Student: Which surface of the target does this binder cover?

Tutor: The target is ApaG, a Co2+/Mg2+ efflux protein from Phycisphaerae. The binder lies across several of its strands, the neighbouring loops and a short helix. All structures and outcomes here are computed predictions of the interface, not measurements.

Student: The target sequence is: MQRPAPHTTGSVSLTRGFRVSVSPRFEPDHSDPAEPRFVFSYRIRIRNESDIRAQLLSRDWKITDGRGVTHLVRGDGVVGHQPDLSPGQGFEYSSFCPLPTDWGTMEGAYTMETVNPDGSRGERFQIEVGRFYLMT

The starting design, a helical 68-residue minibinder, is: MTREEQIEQLRKYFLENPGDPVFQALFKIVYKGNYSDEQIKEVKKFAADNGMDFDNIKSLFKEVMSSH

The two are predicted to dock like this:
């Protein structure tokens, strides 16, 4: 898999009024190219720009390294939280992704659940995390 | 403290402390197997400072690096 030259490494996606923005960064102090190990961090910002309240329940990731090796990751919440977002609210978090190559990609989705005005639970739906690039 | 809270605390620590050599030591001990006696001592001290034993801090680190 050839190293891409994207105009931007981050991503922004809008799904049903939920905006997901990602800002990746190379972490040289945690990396060791000789092993090889290339550690990246990324900051995710989720903003509810809709008129519905929904709670983030889980995440799904597809992580692909520079050799094309892909790993799937699924888990409840994000960084130990299931943020409950009313209209206009947001949540931010950061995480790590170690790769054996000096570049790769991540993409995925969050599963959301609506919360009705009476507090009852409603529809589940996914919001997109657009592909972002982990690059030295 | 719950396991998820432990994971978040360790993740936050390493995001905020990029120069701390314990990250490199933990990574080598958990994944590569190519580490020194000094790195073992460093990780044991780090674990003790956080109320954990050596095996617990290793498993926690693996969860941090693999959980995304």
């Amino acid at each position: 898999m050839q190293r891409p030259a994207p105009h931007t490494t981050g991503s922004v996606s809008l799904t049903r009024g939920f905006r997901v923005s990602v800002s990746p960064r190379f972490e040289p102090d945690h990396s060791d190219p000789a092993e090889p190990r290339f550690v990246f961090s990324y900051r995710i910002r989720i903003r509810n720009e809709s008129d519905i309240r929904a709670q983030l329940l889980s995440r799904d990731w597809k992580i692909t390294d520079g050799r094309g090796v892909t790993h799937l990751v699924r888990g409840d919440g994000v960084v130990g939280h299931q943020p409950d977002l009313s209209p206009g609210q947001g949540f931010e978090y950061s995480s790590f992704c170690p790769l054996p190559t000096d570049w790769g990609t991540m993409e995925g989705a969050y599963t959301m659940e609506t919360v009705n005005p009476d507090g009852s639970r409603g529809e589940r739906f996914q919001i997109e995390v657009g592909r972002f690039y982990l690059m030295t | 403290m719950t396991r998820e809270e432990q994971i978040e605390q360790l993740r936050k620590y390493f995001l905020e402390n990029p120069g701390d050599p314990v990250f490199q030591a933990l990574f080598k001990i958990v994944y590569k197997g190519n580490y020194s006696d000094e790195q073992i001592k460093e990780v044991k001290k780090f674990a003790a400072d956080n109320g954990m034993d050596f095996d617990n801090i290793k498993s926690l680190f693996k969860e941090v690096m693999s959980s995304h």

What happens with K28→D, in the binder's second helix?

Tutor: Predicted binding is reduced. K28 rests against the target's E35, whereas the mutant has no reliable pose. An aspartate near the target's acidic E35 and D32 may be repelled. The starting sequence remains our working design, the one each mutant builds on and is compared with.

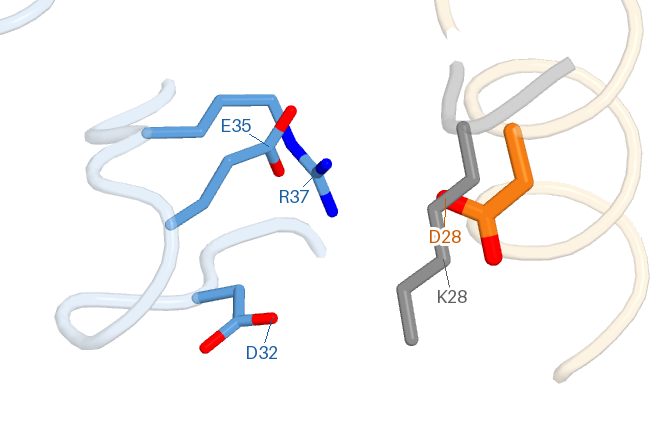
K28→D near target D32, E35 and R37, with the old side chain gray, the new one orange and target residues blue. Throughout, dashed lines are the polar contacts of just the one model drawn; the text counts only contacts that most of the models share.

Student: And R11→F, in the first helix?

Tutor: The modelled interface deteriorates sharply. R11 lies along the target's V79, S95 and F96, and with phenylalanine the binder cannot be placed with confidence. A rigid ring probably cannot replace arginine's flexible reach and polar tip.

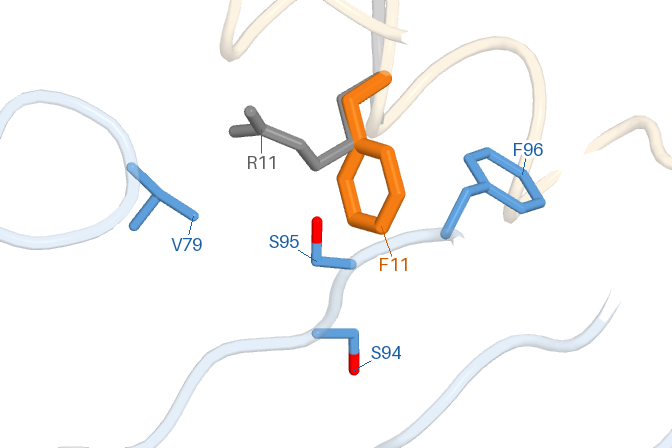
R11→F, overlaid on the earlier pose, with target V79, S94, S95 and F96.

Student: What about F14→K together with Q24→E?

Tutor: Predicted binding is greatly reduced, and the pose becomes uncertain. F14 packs against the target's H30 and F96, while Q24, in the second helix, hydrogen-bonds to target R37 and the backbone of D29 and S31. Lysine removes an aromatic surface and glutamate removes a hydrogen-bond donor. Either could be responsible.

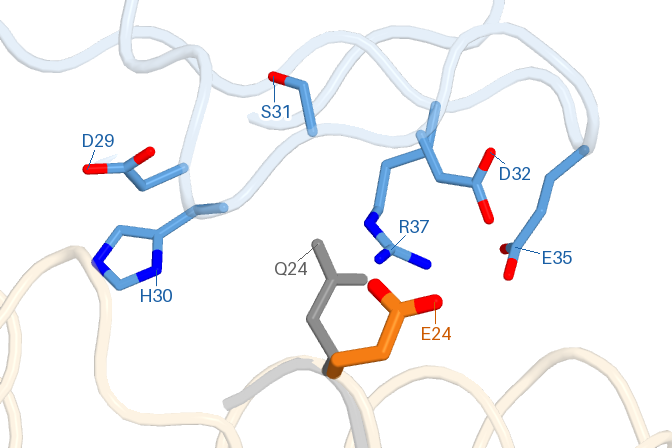
Q24→E, overlaid on the earlier pose, with target D29, H30, S31, D32, E35 and R37.

Student: How does L15→S fare?

Tutor: The modelled interface deteriorates badly. L15, in the first helix, covers the target's S94 and F96, and no dependable pose emerges without it. Serine is likely too small and polar to cover that patch.

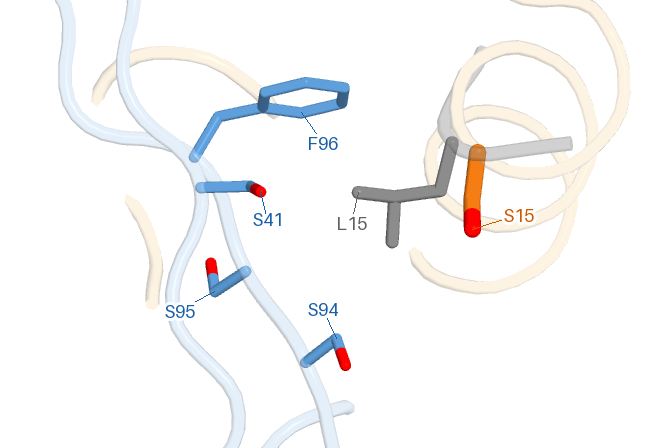
L15→S, overlaid on the earlier pose, with target S41, S94, S95 and F96.

Student: Suppose we combine E8→Q in the first helix with S67→Q in the tail.

Tutor: Predicted binding is improved. E8 only grazes the target's V79, but Q8 packs against it and hydrogen-bonds to its backbone. Position 67 trades a backbone hydrogen bond with target R59 for one with S95. The binder's E4 also gains a bond to the backbone of target G80, while K28 and K32 leave target E35. This mutant alone cannot tell us which mutation helps, and both enter the working design.

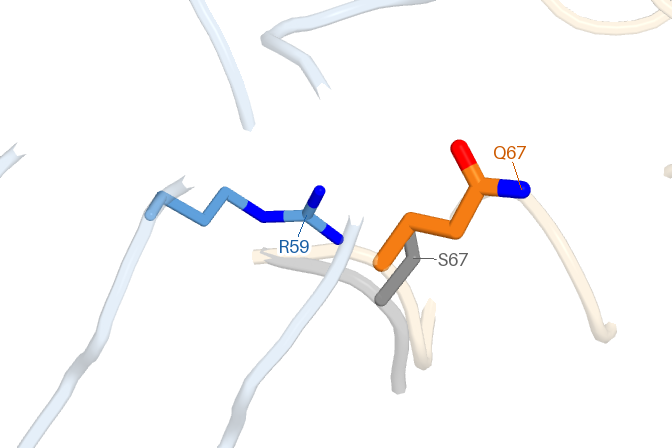
S67→Q beside target R59.

Student: What do L15→V and H68→W do together?

Tutor: They leave predicted binding much reduced, with no trustworthy pose. H68, at the tail's end, nestles against the target's I63, V73 and C97 and makes hydrogen bonds involving the backbone with R59, W61 and F96. Tryptophan may be too bulky there, or valine too short to replace L15 over target S94 and F96.

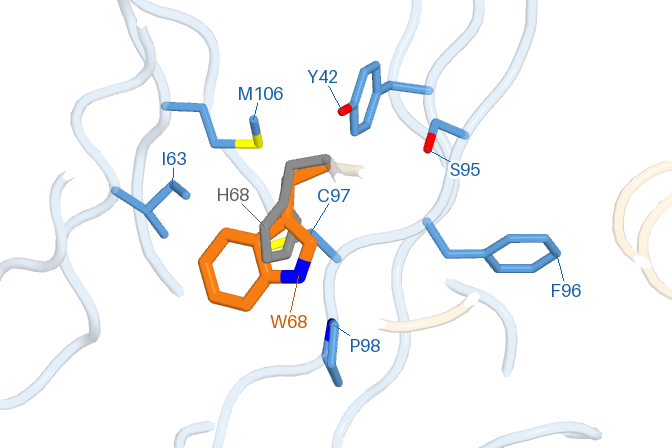
H68→W, overlaid with target Y42, I63, S95, F96, C97, P98 and M106.

Student: And Q67→S, restoring the original residue?

Tutor: The modelled interface improves. The backbone hydrogen bond returns from target S95 to R59, so serine may let the tail settle more comfortably. We keep it. The working design now differs from the start only by E8→Q, which ties the gain over the start to that mutation.

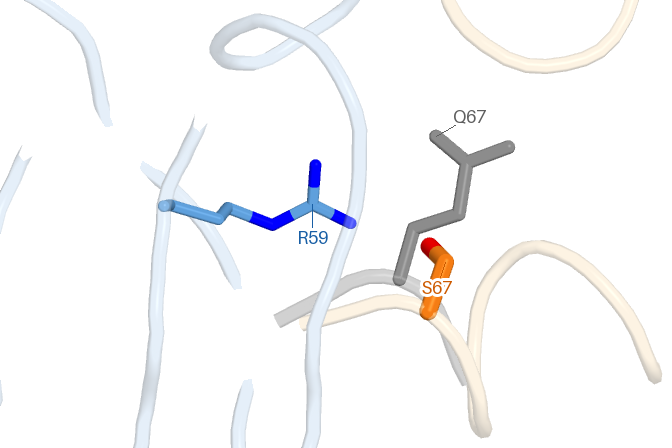
Q67→S beside target R59.

Student: What comes of Q8→T with S67→Q?

Tutor: Predicted binding is strongly reduced. Q8 packs on the target's V79 and G80, but threonine scarcely reaches V79, and the binder's E4 loses hold of G80. Position 67 again switches from target R59 to S95. We have already seen a cost for Q67, and the larger drop here suggests that the shorter residue at 8 adds to it.

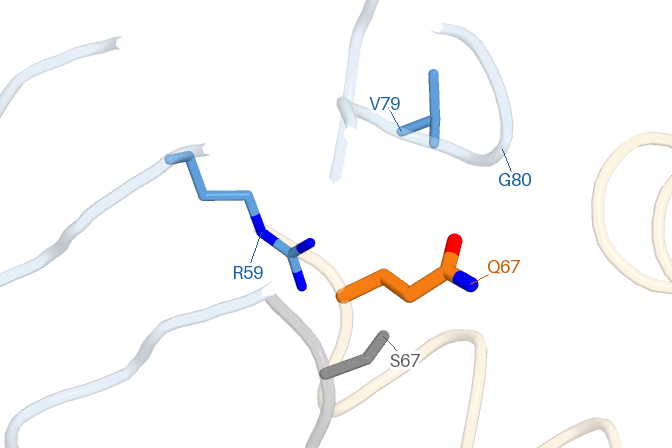
S67→Q with target R59, V79 and G80.

Student: How about P18→D, in the loop after the first helix?

Tutor: The modelled interface deteriorates severely, leaving no convincing pose. P18 just brushes the target's E27, D29 and H30, so lost contact explains little. Proline may hold the loop in shape, and aspartate would bring a negative charge near two acidic target residues.

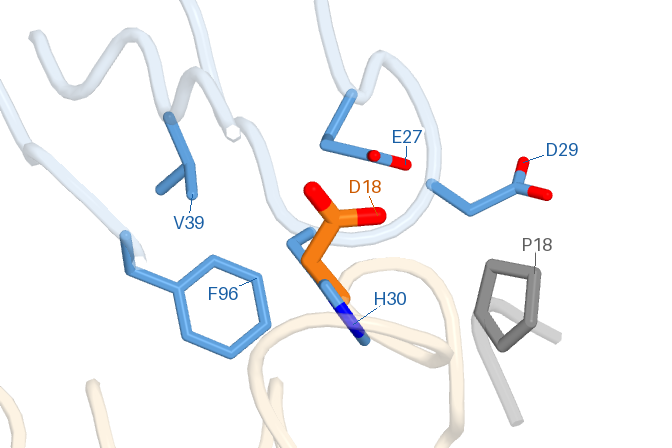
P18→D, overlaid on the earlier pose, with target E27, D29, H30, V39 and F96.

Student: What does K32→L do in the second helix?

Tutor: Predicted binding is reduced. K32 has no consistent partner in the working design, while leucine touches the target's E35, a poor chemical match. Elsewhere, the binder's R11 loses packing on target S95 and Q24 loses its bonds to the target backbone, though V64 and H68 gain contacts. These mixed shifts give no clear cause.

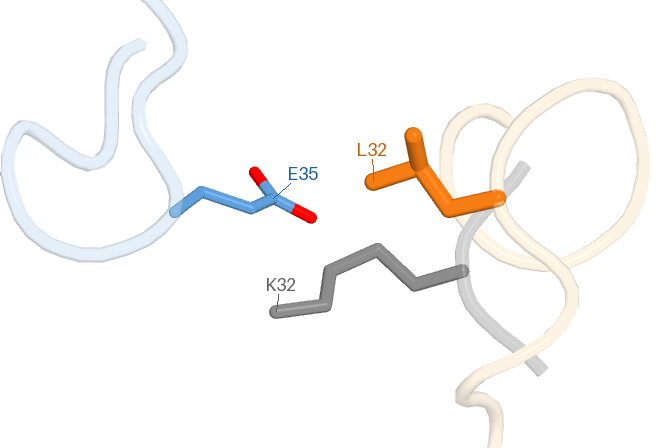
K32→L beside target E35.

Student: And L15→Q paired with P18→H?

Tutor: Here the modelled interface deteriorates greatly, and the binder's placement is uncertain. Glutamine puts a polar group where leucine covers the target's S94 and F96, and histidine removes the loop's proline near target D29. Both positions have been sensitive, so either may contribute.

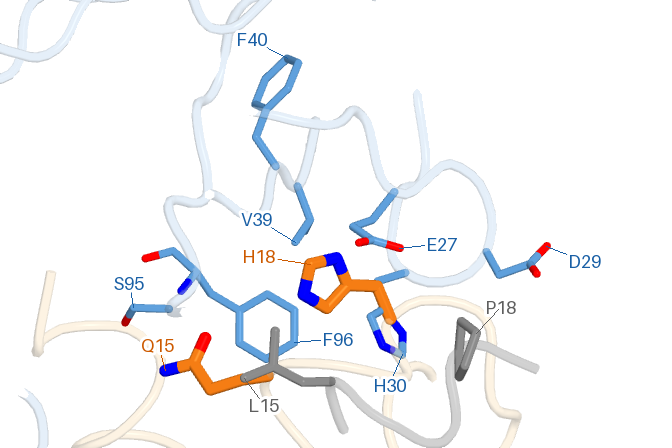
L15→Q and P18→H, overlaid on the earlier pose, with target E27, D29, H30, V39, F40, S95 and F96.

Student: What is the outcome for R11→L?

Tutor: Predicted binding is reduced by a wide margin. In the working design, R11 packs on the target's V79 and S95 and hydrogen-bonds to S95. Leucine touches S94 and S95 but gives up V79 and the bond. Along the same helix, E4 loses its bond to target G80 and L15 slips off target S94. As with phenylalanine, hydrophobic bulk seems no substitute for length and a polar tip.

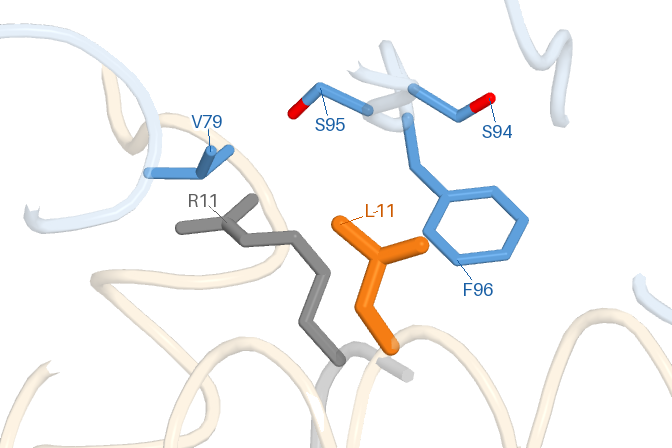
R11→L with target V79, S94, S95 and F96.

Student: How does F23→N behave, in the second helix?

Tutor: The modelled interface deteriorates heavily. F23 sits against the target's H30 and V39, and the mutant finds no reliable pose. Small, polar asparagine probably leaves that surface poorly covered.

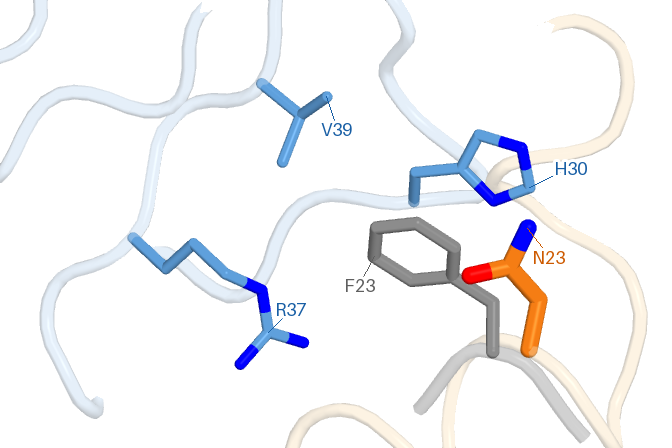
F23→N, overlaid on the earlier pose, with target H30, R37 and V39.

Student: What about K32→N with V64→W, in the fourth helix?

Tutor: Predicted binding is markedly reduced. Neither residue at 32 holds a steady contact. Tryptophan packs on the target's F96, which valine only skims, but the binder's M65 loses F96 and R11 loses S95. The big ring may displace useful neighbours, although the two mutations cannot be separated here.

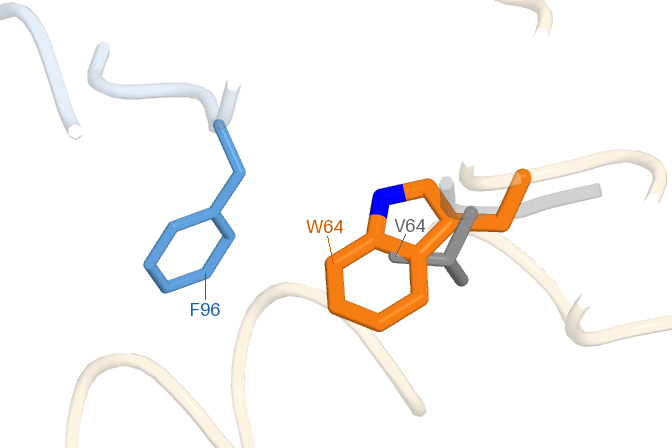
V64→W beside target F96.

Student: And F27→W, in the second helix?

Tutor: The modelled interface improves. F27 packs against the target's R37 and P98. Tryptophan keeps both, extends to E35 and hydrogen-bonds to it, and the binder's F23 now reaches target R37 too. The larger ring with its NH donor appears to suit this partly polar edge. The gain comes even though Q24 loses its bonds to the backbone of target D29 and S31. W27 joins the working design.

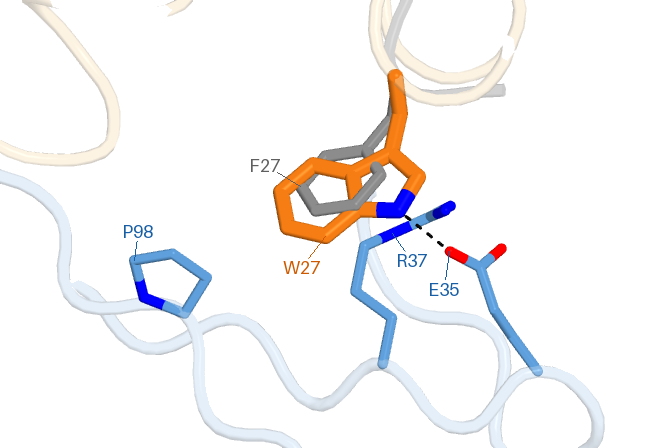
F27→W with target E35, R37 and P98.

Student: What happens with L15→F?

Tutor: Predicted binding is essentially unchanged. Phenylalanine retains the target's S94 and F96 and adds S41 and S95, and the binder's K32 forms a salt bridge with target E35. However, R11 loses its hydrogen bond to target S95, which may offset those gains. The site seems to accept another large hydrophobic residue, but the working design keeps leucine.

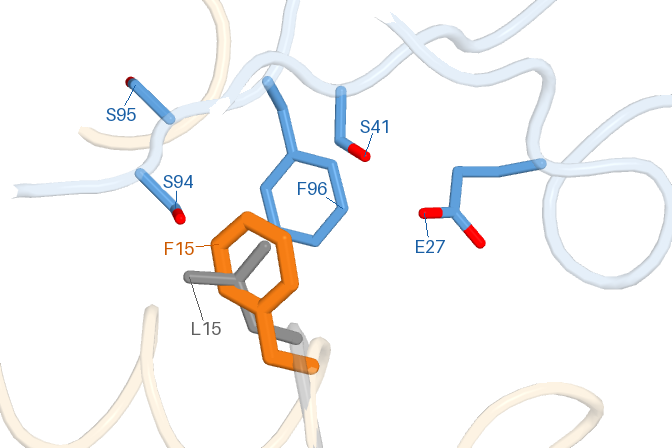
L15→F with target E27, S41, S94, S95 and F96.

Student: And R11→Q together with L15→E?

Tutor: The modelled interface deteriorates substantially. Q11 bonds to the backbone of target S94 and touches F96, but gives up V79 and S95. E15 loses target S94 and leaves a charged side chain against F96, which is probably unfavorable. The binder's E4 also loses its bond to target G80. The loss cannot be pinned on just one mutation.

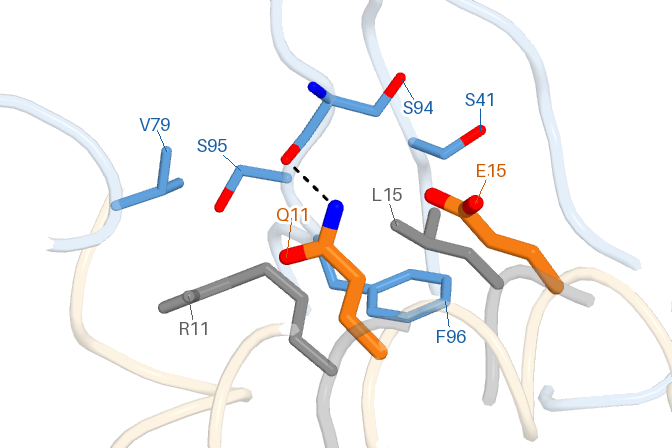
R11→Q and L15→E with target S41, V79, S94, S95 and F96.

Student: Which design comes out best overall?

Tutor: The one carrying E8→Q and F27→W. Its predicted binding is greatly improved over the start, and its interface is modelled with confidence.

Its sequence is: MTREEQIQQLRKYFLENPGDPVFQALWKIVYKGNYSDEQIKEVKKFAADNGMDFDNIKSLFKEVMSSH

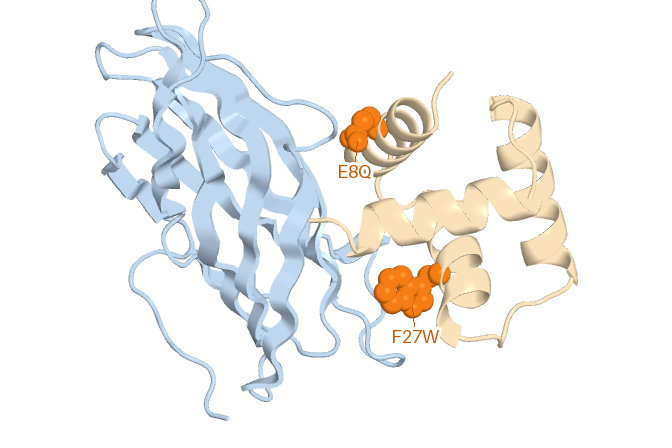
The final complex, with the target pale blue, the binder pale orange and the side chains that differ from the start as orange spheres.

Student: So what does this target want from a binder?

Tutor: The predictions favor hydrophobic cover around the target's F96, with leucine or phenylalanine at binder position 15, and F23 against target H30 and V39. Binder F14 and M65 also rest on F96, and H68 tucks into the strands, though none of those three is tested alone.

At the edges, they favor side chains that both pack and can donate hydrogen bonds: Q8 by target V79, R11 by target S95, and W27 across target E35, R37 and P98. They also favor keeping the binder's P18 and S67, and its lysines at 28 and 32.

They disfavor small or polar residues at binder positions 15 and 23, purely hydrophobic ones at 11, and aspartate at 18 or 28, near the target's acidic residues. Extra contacts alone are no guarantee of better predicted binding, especially when neighbours lose theirs.